Engineer: How does a small protein cover a surface where greasy side chains sit among glutamates, glutamines and exposed loop backbone? That is the problem at this site on Soj, the sporulation initiation inhibitor of Bacillus subtilis.

The target: MGKIIAITNQKGGVGKTTTSVNLGACLAYIGKRVLLVDIDPQGNATSGLGIEKADVEQCVYDILVDDADVIDIIKATTVENLDVIPATIQLAGAEIELVPTISREVRLKRALEAVKQNYDYIIIDCPPSLGLLTINALTASDSVVIPVQCEYYALEGLSQLLNTVRLVQKHLNTDLMIEGVLLTMLDARTNLGIQVIEEVKKYFRDKVYKTVIPRNVRLSEAPSHGKPIILYDPRSRGAEVYLDLAKEVAANG

The starting minibinder, 67 residues long: SRERLRRLLKLYFSYIYEFYGGDFPDIDLENLDFDNMTLDELLELYDKFRGYNPYVDSRSLYRYFRQ

Modelled complex:
Amino acid sequence: MGKIIAITNQKGGVGKTTTSVNLGACLAYIGKRVLLVDIDPQGNATSGLGIEKADVEQCVYDILVDDADVIDIIKATTVENLDVIPATIQLAGAEIELVPTISREVRLKRALEAVKQNYDYIIIDCPPSLGLLTINALTASDSVVIPVQCEYYALEGLSQLLNTVRLVQKHLNTDLMIEGVLLTMLDARTNLGIQVIEEVKKYFRDKVYKTVIPRNVRLSEAPSHGKPIILYDPRSRGAEVYLDLAKEVAANG
Amino acid sequence: SRERLRRLLKLYFSYIYEFYGGDFPDIDLENLDFDNMTLDELLELYDKFRGYNPYVDSRSLYRYFRQ
């Protein structure tokens, strides 16, 4: 039975989509069957995997709003063992169109039930919001990975995300757990980055991954080429650390 | 249409209020009267709620619902 992991933080620019794409690709690289679900209207995970959004006829919008068959929408990527459910800007409308629908919080969960046994991991790239798309992702998930950028505002807004997780746990998904906190974009040359690491570790302790993602130019470049880091520059530090993260995630089960 | 978008945004924020119990960070949802808010007011609230994303904001919603 596959494990569903939501990658979420309502704060933009913290390495959420980079983590979704590269963790998914690296899990696939070490032999896991992986489905990445892009539920961000920006569609950056979709384009980061080389899927041309203009060529997408049906996307996750159609699953959530129109009960489209997930099997018809899943696309293979250039990474062996990595498939994707793409996103388009149409999802901007879905966020509010879902509200009057029946079972509005569980639409993604029900859709993924049909394919969950075909994958070892399902990674959901959430939008940077605490609205109904994120609630759908959390309701469908076994656990949450929270990327936190190493900057002096790193913990700002985190209480709001944790409250959302608690409300989903209470009302929609009692088994939802925090998988881990991933420190991203570390510039180890500054004392501020080190202070942020220590502060996050005080709050999350054992939940902070040992792997820390450094600030890395190749990670920033890879999406414009439609390739995960392991295909774009397999020798880069970015590829090395996301492979380490994949091994750490896989060791946890 | 503008009227459809206004109705959907009212429902959306009523749902958000109910889910969070009026306790949402940096936005005081408890003291807002969604039924009497104009579309422009609801779009401004949406921009505050969604956080920063230059491609998914009230302008994106307006374009999507422009018919």
């Amino acid at each position: 039975m596959g494990k569903i992991i939501a990658i979420t933080n309502q704060k933009g620019g913290v390495g959420k989509t980079t983590t979704s794409v590269n963790l998914g690709a690296c899990l696939a690289y070490i032999g896991k069957r992986v489905l990445l679900v892009d539920i961000d209207p920006q569609g950056n995970a979709t384009s980061g995997l080389g899927i041309e959004k203009a060529d997408v006829e049906q996307c996750v919008y159609d699953i959530l709003v129109d009960d489209a068959d997930v099997i018809d929408i899943i696309k293979a990527t250039t990474v062996e063992n990595l498939d994707v459910i793409p996103a388009t800007i149409q999802l901007a409308g879905a966020e509010i169109e879902l509200v009057p629908t029946i079972s509005r919080e569980v639409r993604l969960k029900r859709a993924l039930e049909a394919v969950k046994q075909n994958y070892d991991y399902i990674i959901i790239d959430c939008p940077p919001s605490l609205g109904l798309l994120t609630i759908n992702a959390l309701t469908a998930s076994d656990s949450v990975v929270i990327p936190v950028q190493c900057e002096y505002y790193a913990l700002e807004g985190l209480s709001q995300l944790l409250n959302t997780v608690r409300l989903v746990q209470k009302h929609l998904n009692t088994d939802l757990m925090i998988e881990g906190v991933l420190l991203t974009m570390l510039d180890a040359r500054t004392n501020l980055g080190i202070q942020v690491i220590e502060e996050v570790k005080k709050y999350f302790r054992d939940k902070v991954y040992k792997t820390v993602i450094p600030r890395n130019v190749r990670l920033s470049e890879a999406p414009s080429h439609g390739k995960p880091i392991i295909l774009y520059d397999p020798r880069s530090r970015g590829a090395e650390v996301y492979l380490d993260l994949a091994k750490e995630v896989a060791a946890n089960g | 249409s503008r009227e459809r978008l206004r109705r959907l945004l009212k429902l959306y924020f009523s749902y958000i209020y109910e889910f969070y119990g009026g306790d949402f960070p940096d936005i005081d949802l408890e003291n807002l009267d969604f039924d009497n808010m104009t579309l422009d007011e609801l779009l401004e609230l949406y921009d505050k709620f969604r956080g920063y994303n230059p491609y998914v904001d009230s302008r994106s919603l307006y374009r999507y619902f422009r018919q």

Analyst: Every structure and shift in binding here is computed, not measured.

Engineer: The binder's loop residue Y55 rests against target Q42. Would Y55Q help or hurt the interaction?

Analyst: Neither, really, in the prediction. Glutamine still lies against Q42 and adds a backbone hydrogen bond to it, so the ring seems dispensable. The starting design remains our template, the best so far, on which each variant is built.

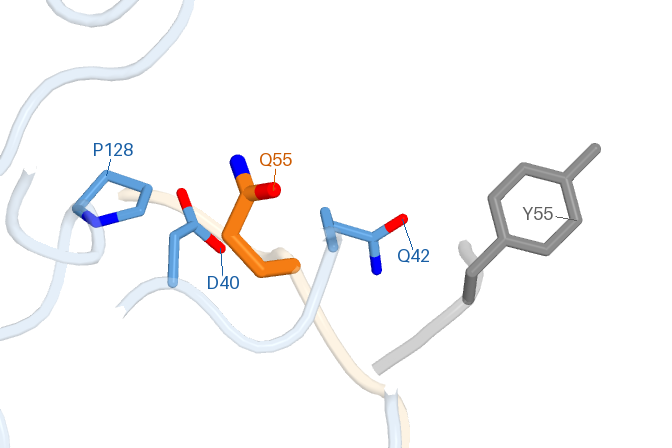
Y55Q near target Q42 and P128, with the old binder overlaid on the new pose, the old side chain gray, the new orange and target residues blue. These views use one predicted model apiece and draw its polar contacts as dashes; some don't hold up in repeat predictions, and the text doesn't count them.

Engineer: Binder Y46 in helix 2 and S60 in helix 3 have no lasting target contact, and loop residue N53 grazes target Q42 and P128. Is Y46W with N53S and S60V an upgrade or a downgrade?

Analyst: A predicted upgrade, and all three enter the template. W46 reaches target E95 and I96, V60 meets target I89, and S53 brushes target S129. Binder G51 also gains a hydrogen bond to target L130, backbone to backbone, though binder Y64 loses its bond to target E97. Added nonpolar contact plausibly helps, but this variant cannot divide the credit.

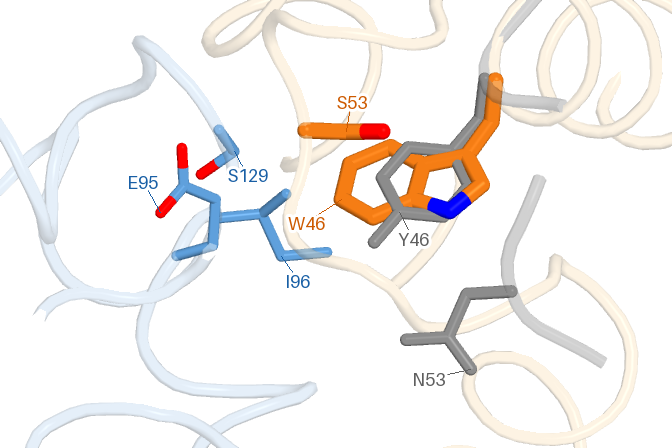
N53S and Y46W near target E95, I96 and S129, with the old binder overlaid on the new pose.

Engineer: Binder Y55 now touches target Q42 and P128, with a backbone hydrogen bond to Q42. After Y55F, does it bind more or less avidly?

Analyst: Apparently neither; modelled binding looks unchanged, so the template stays. Phenylalanine keeps the backbone bond and the P128 contact but no longer packs against Q42. The hydroxyl seems to add little.

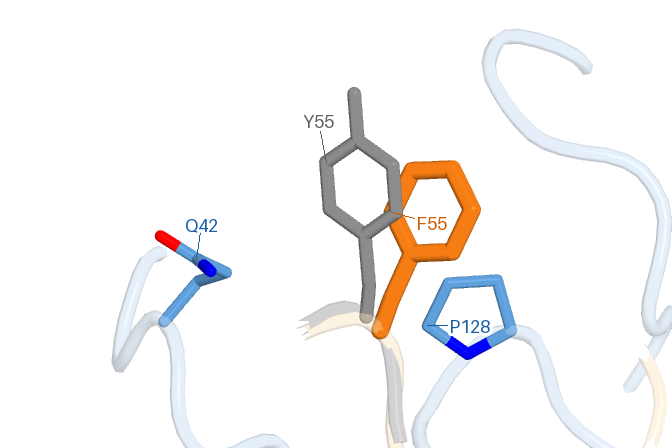
Y55F beside target Q42 and P128.

Engineer: In binder helix 1, Y12 hydrogen-bonds to target E95 and lies across E95, I96 and V99. In the binder's loops, P25 touches target Q160, and V56 touches target P41 and A92. If we make Y12I, P25Q and V56F, do we lose affinity?

Analyst: Yes, predicted affinity falls, and none is kept. I12 retains I96 and V99 but loses E95, Q25 only skims the target, and F56 meets target A92, G93 and I96. Binder R4 also loses its salt bridge to target E97. Isoleucine has no hydroxyl to offer a carboxylate, which is one possible cause among several.

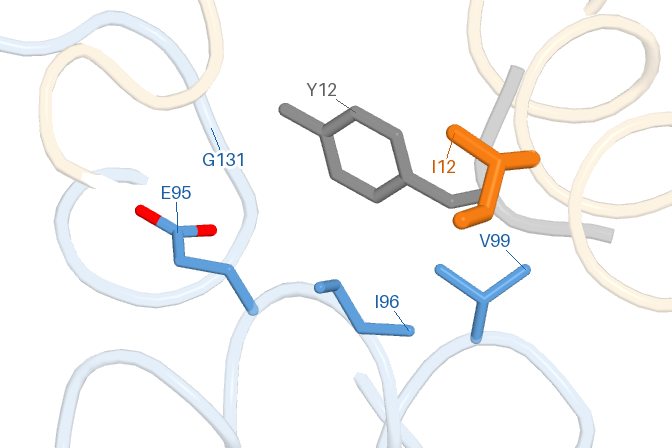
Y12I among target E95, I96, V99 and G131.

Engineer: In helix 1, binder L5 grazes target I96 and L11 touches target P100, while L61 in helix 3 leans on I96. Would L5N, L11V and L61G together help or hurt?

Analyst: Hurt badly, by the prediction, so the template stands. N5 and G61 have no stable target contact, V11 meets target V99, and the binder shifts position. Removing leucines may weaken its core, and glycine tends to destabilize helices, but no single change can be blamed.

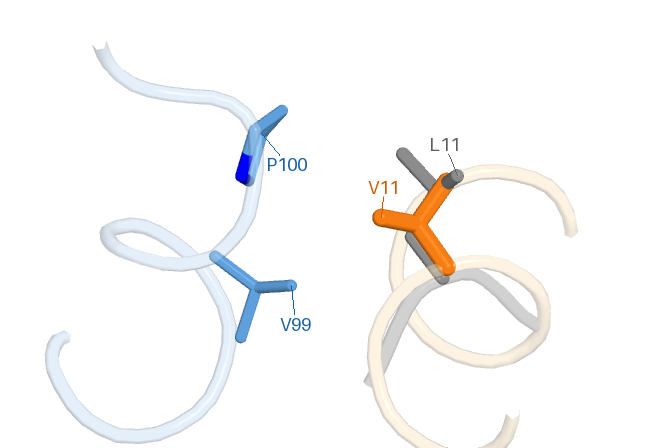
L11V beside target V99 and P100.

Engineer: Binder P25 sits against target Q160. Is P25Y an upgrade or a downgrade?

Analyst: Neither; it is computed to be a sideways move, and proline stays. Tyrosine covers target L130 as well as Q160, but binder G51 loses its backbone bond to L130. The gains and the loss may cancel.

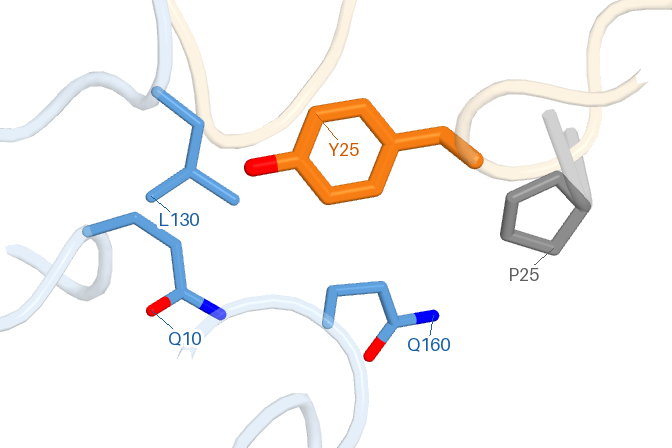
P25Y near target Q10, L130 and Q160.

Engineer: Take binder G51 itself, the loop residue bonded to target L130. After G51Y, is binding more or less avid?

Analyst: Predicted binding is about the same, and glycine stays. The bond survives, as it needs no side chain, and the ring settles against target L130 and Q160. The contacts don't explain why that brings no gain.

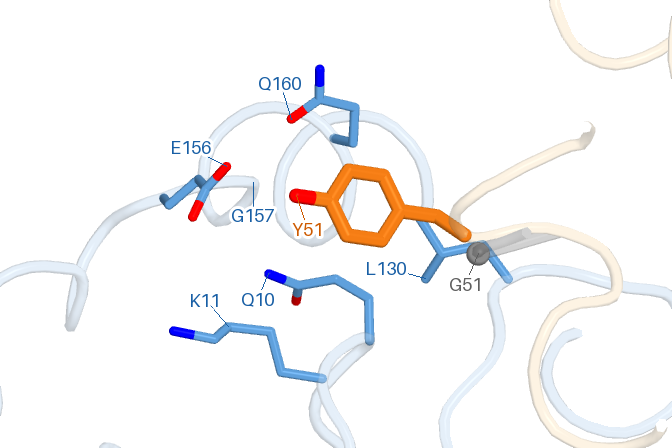
G51Y with target residues including L130 and Q160.

Engineer: Binder P54, in the same loop, presses against target P41 and E95. If we make P54G, do we lose affinity?

Analyst: No, we are predicted to gain it, and G54 joins the template. Glycine only brushes target P41, E95 and S129, so the contacts don't account for the gain. Perhaps removing proline's rigid ring lets the loop sit with less strain.

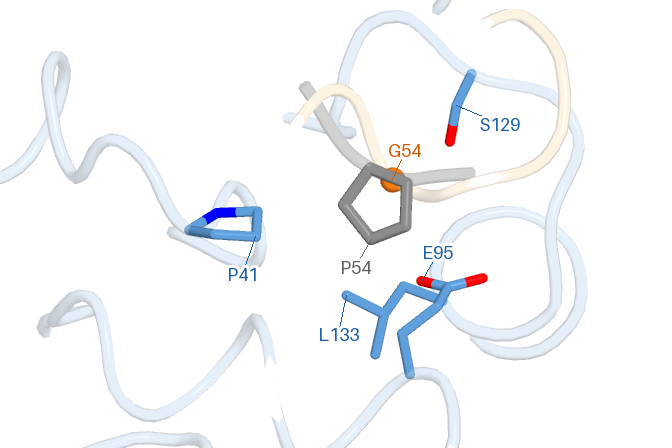
P54G near target P41, E95, S129 and L133.

Engineer: Binder P25 touches target Q160, its loop neighbour D26 grazes it, and binder Y55 rests on target P128. Would P25D, D26G and Y55Q help or hurt?

Analyst: Hurt, with a large predicted loss, so none carries forward. D25 and Q55 hardly reach their partners, and G26 has none. The hydrogen bonds from binder Y12 and G51 to the target also disappear. Losing a proline and adding a glycine next door may loosen that loop.

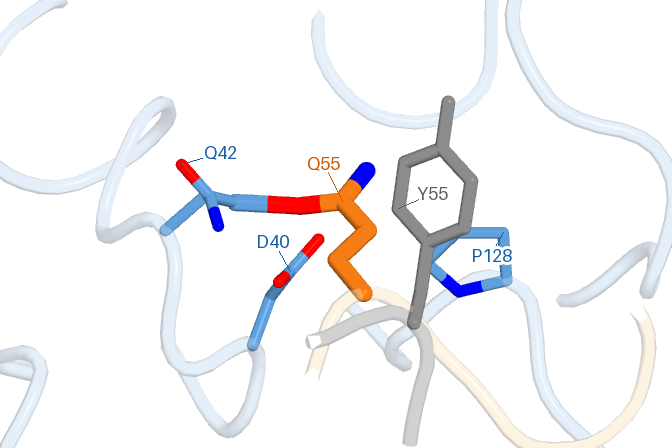
Y55Q near target D40, Q42 and P128.

Engineer: And Y55Q alone on this template, replacing the ring that rests on target P128: upgrade or downgrade?

Analyst: A sideways move in the prediction, leaving the template as it is. Glutamine contacts both target Q42 and P128. That suggests the previous loss involved P25D, D26G or the combination.

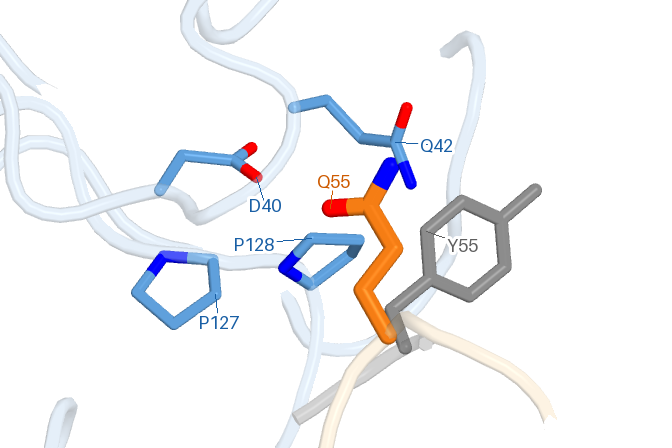
Y55Q among target D40, Q42, P127 and P128.

Engineer: Binder F65, in helix 3, covers target G93, I96 and E97. After F65E, together with P25D beside target Q160 and Y55Q beside target P128, does it bind more or less avidly?

Analyst: Less avidly, the prediction suggests, and the template holds. D25 still meets Q160, Q55 makes only glancing contact, and E65 just reaches E97. Replacing a ring with a negative charge near a glutamate is a reasonable suspect, though it isn't isolated here.

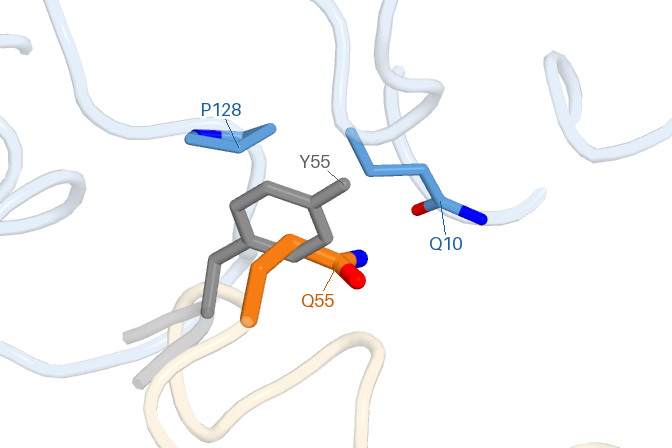
Y55Q with target Q10 and P128.

Engineer: In binder helix 1, L9 touches target I96, and F19 sits against target I135 and L167. If we make L9M and F19Y, plus Y55Q beside target P128, do we lose affinity?

Analyst: Yes, predicted affinity falls steeply, and the variant is dropped. No reliable bound arrangement emerges, so there are no new contacts to read. Y55Q was tolerated alone, which casts suspicion on the other two. A hydroxyl at position 19 could be costly to bury among nonpolar side chains, but that is conjecture.

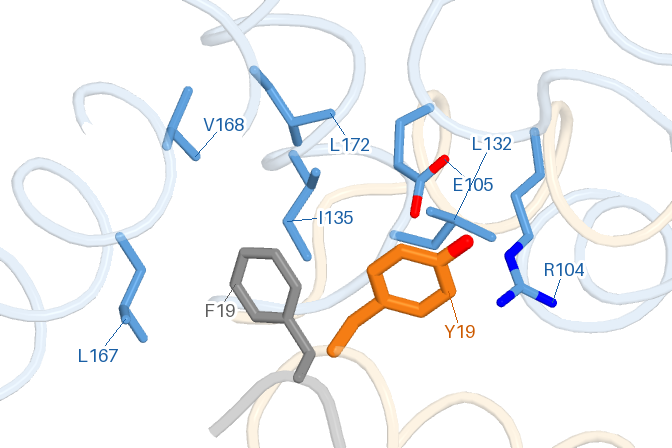
F19Y near target L132, I135 and L167, with the variant overlaid on the earlier design's pose.

Engineer: Would F65E alone, replacing the ring over target G93, I96 and E97, help or hurt?

Analyst: It is predicted to hurt, so F65 stays. Glutamate finds no lasting partner, binder R4 loses its salt bridge to target E97, and binder L9 leaves target I96. Lost packing, charge repulsion or both could be responsible.

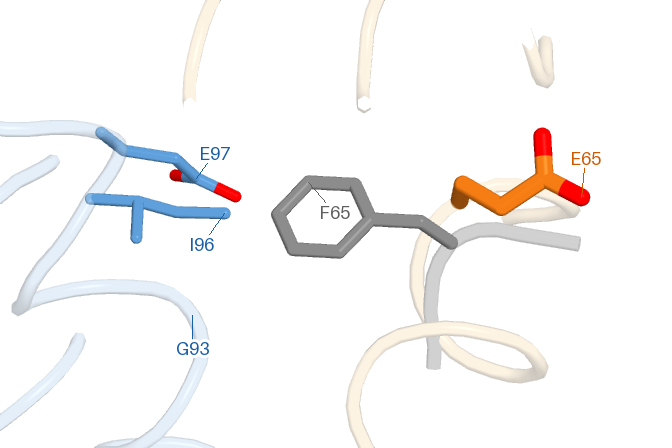
F65E opposite target G93, I96 and E97.

Engineer: Binder L61 now only skims target A92 and G93. Is L61W an upgrade or a downgrade?

Analyst: A large predicted downgrade, so leucine stays. Tryptophan does pack against target A92, G93 and I96, but binder Y12 loses its bond to target E95, and binder Y15 and P25 lose target V99 and Q160 respectively. The bulky ring may wedge the surfaces apart.

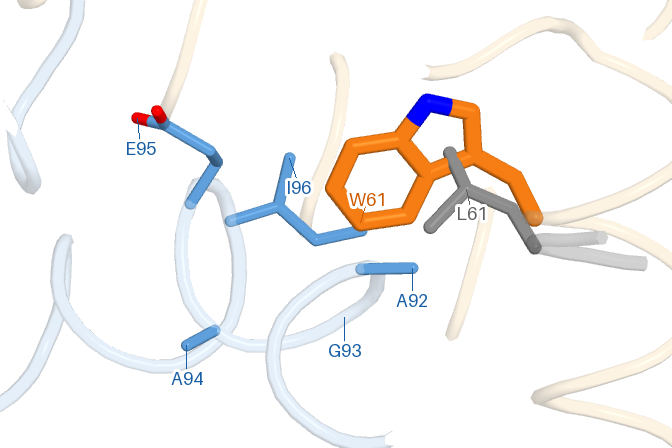
L61W beside the target stretch from A92 to I96.

Engineer: Binder W46 lies against target E95 and I96. After the reversion W46Y, is binding more or less avid?

Analyst: Less avid, as modelled, and W46 stays. Tyrosine makes no stable target contact, and binder Y12 again loses its bond to E95. This isolates one of the three changes adopted together, and suggests that tryptophan's larger ring spans a gap that tyrosine cannot.

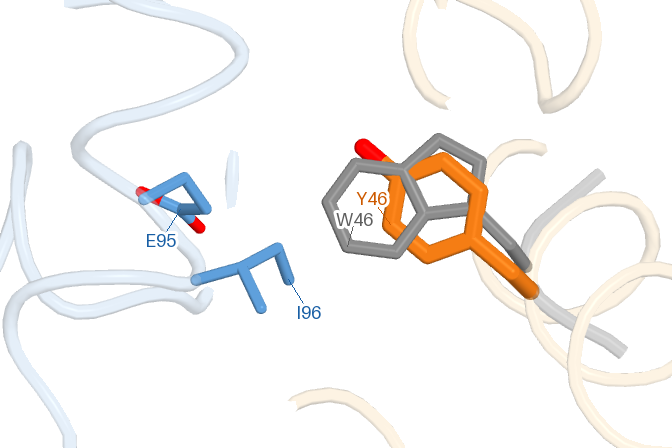
W46Y beside target E95 and I96.

Engineer: Back to binder F65, over target G93, I96 and E97. If we make F65K, do we lose affinity?

Analyst: Yes, computed affinity falls, and we keep F65. Lysine could in principle pair with E97, yet it holds no contact, and binder R4 and L9 lose their partners as they did with glutamate. Since both charges fare worse, the missing ring is a likelier cause than repulsion.

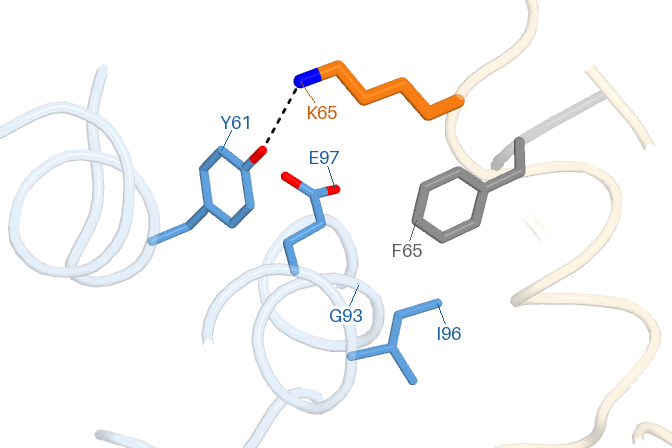
F65K near target Y61, G93, I96 and E97.

Engineer: Would Y55I, at the binder's contact with target P128, help or hurt?

Analyst: Neither, really; predicted binding holds level, and tyrosine stays. Isoleucine touches target P41, Q42 and P128. Aromatic, polar and branched side chains all seem acceptable here.

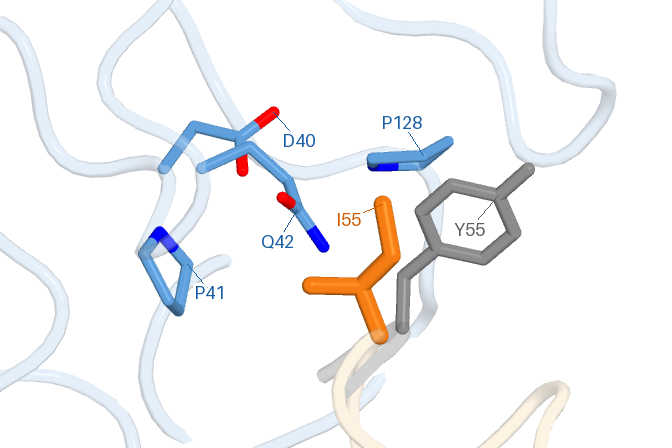
Y55I among target D40, P41, Q42 and P128.

Engineer: Which design comes out best?

Analyst: The template carrying Y46W, N53S, P54G and S60V. It is predicted to bind far better than the start, with a confidently modelled interface.

Its sequence: SRERLRRLLKLYFSYIYEFYGGDFPDIDLENLDFDNMTLDELLELWDKFRGYSGYVDSRVLYRYFRQ

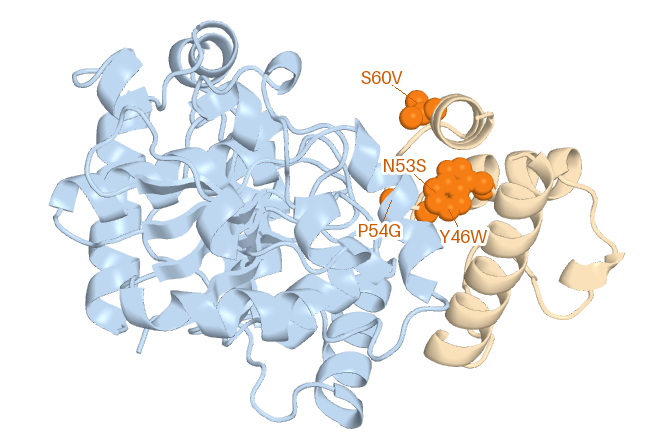
The final complex, with the target pale blue, the binder pale orange and side chains that differ from the start as orange spheres.

Engineer: So what does this target want from a binder?

Analyst: The predictions favor nonpolar cover around target I96, supplied by binder L8, L9, Y12, W46 and F65. Single changes support tryptophan at 46 and phenylalanine at 65. Binder F19 covers a second greasy patch, at target I135 and L167.

Around these patches, the modelled interface uses tyrosines that both pack and hydrogen-bond: binder Y12 to target E95, Y15 to target E105, Y20 to target T164 and the L130 backbone, and Y64 to target Y61. Binder R4 pairs with target E97. None of these is changed alone, so their individual worth is inferred.

In the binder's loops, the predictions favor glycine over proline at 54, accept varied side chains at 55, and show no gain from tyrosine at 25 or 51. They disfavor charge at 65, tryptophan at 61, and stripping several helical leucines at once. Extra contact at one position seems a poor trade when it disturbs established ones, particularly the bond from binder Y12 to target E95.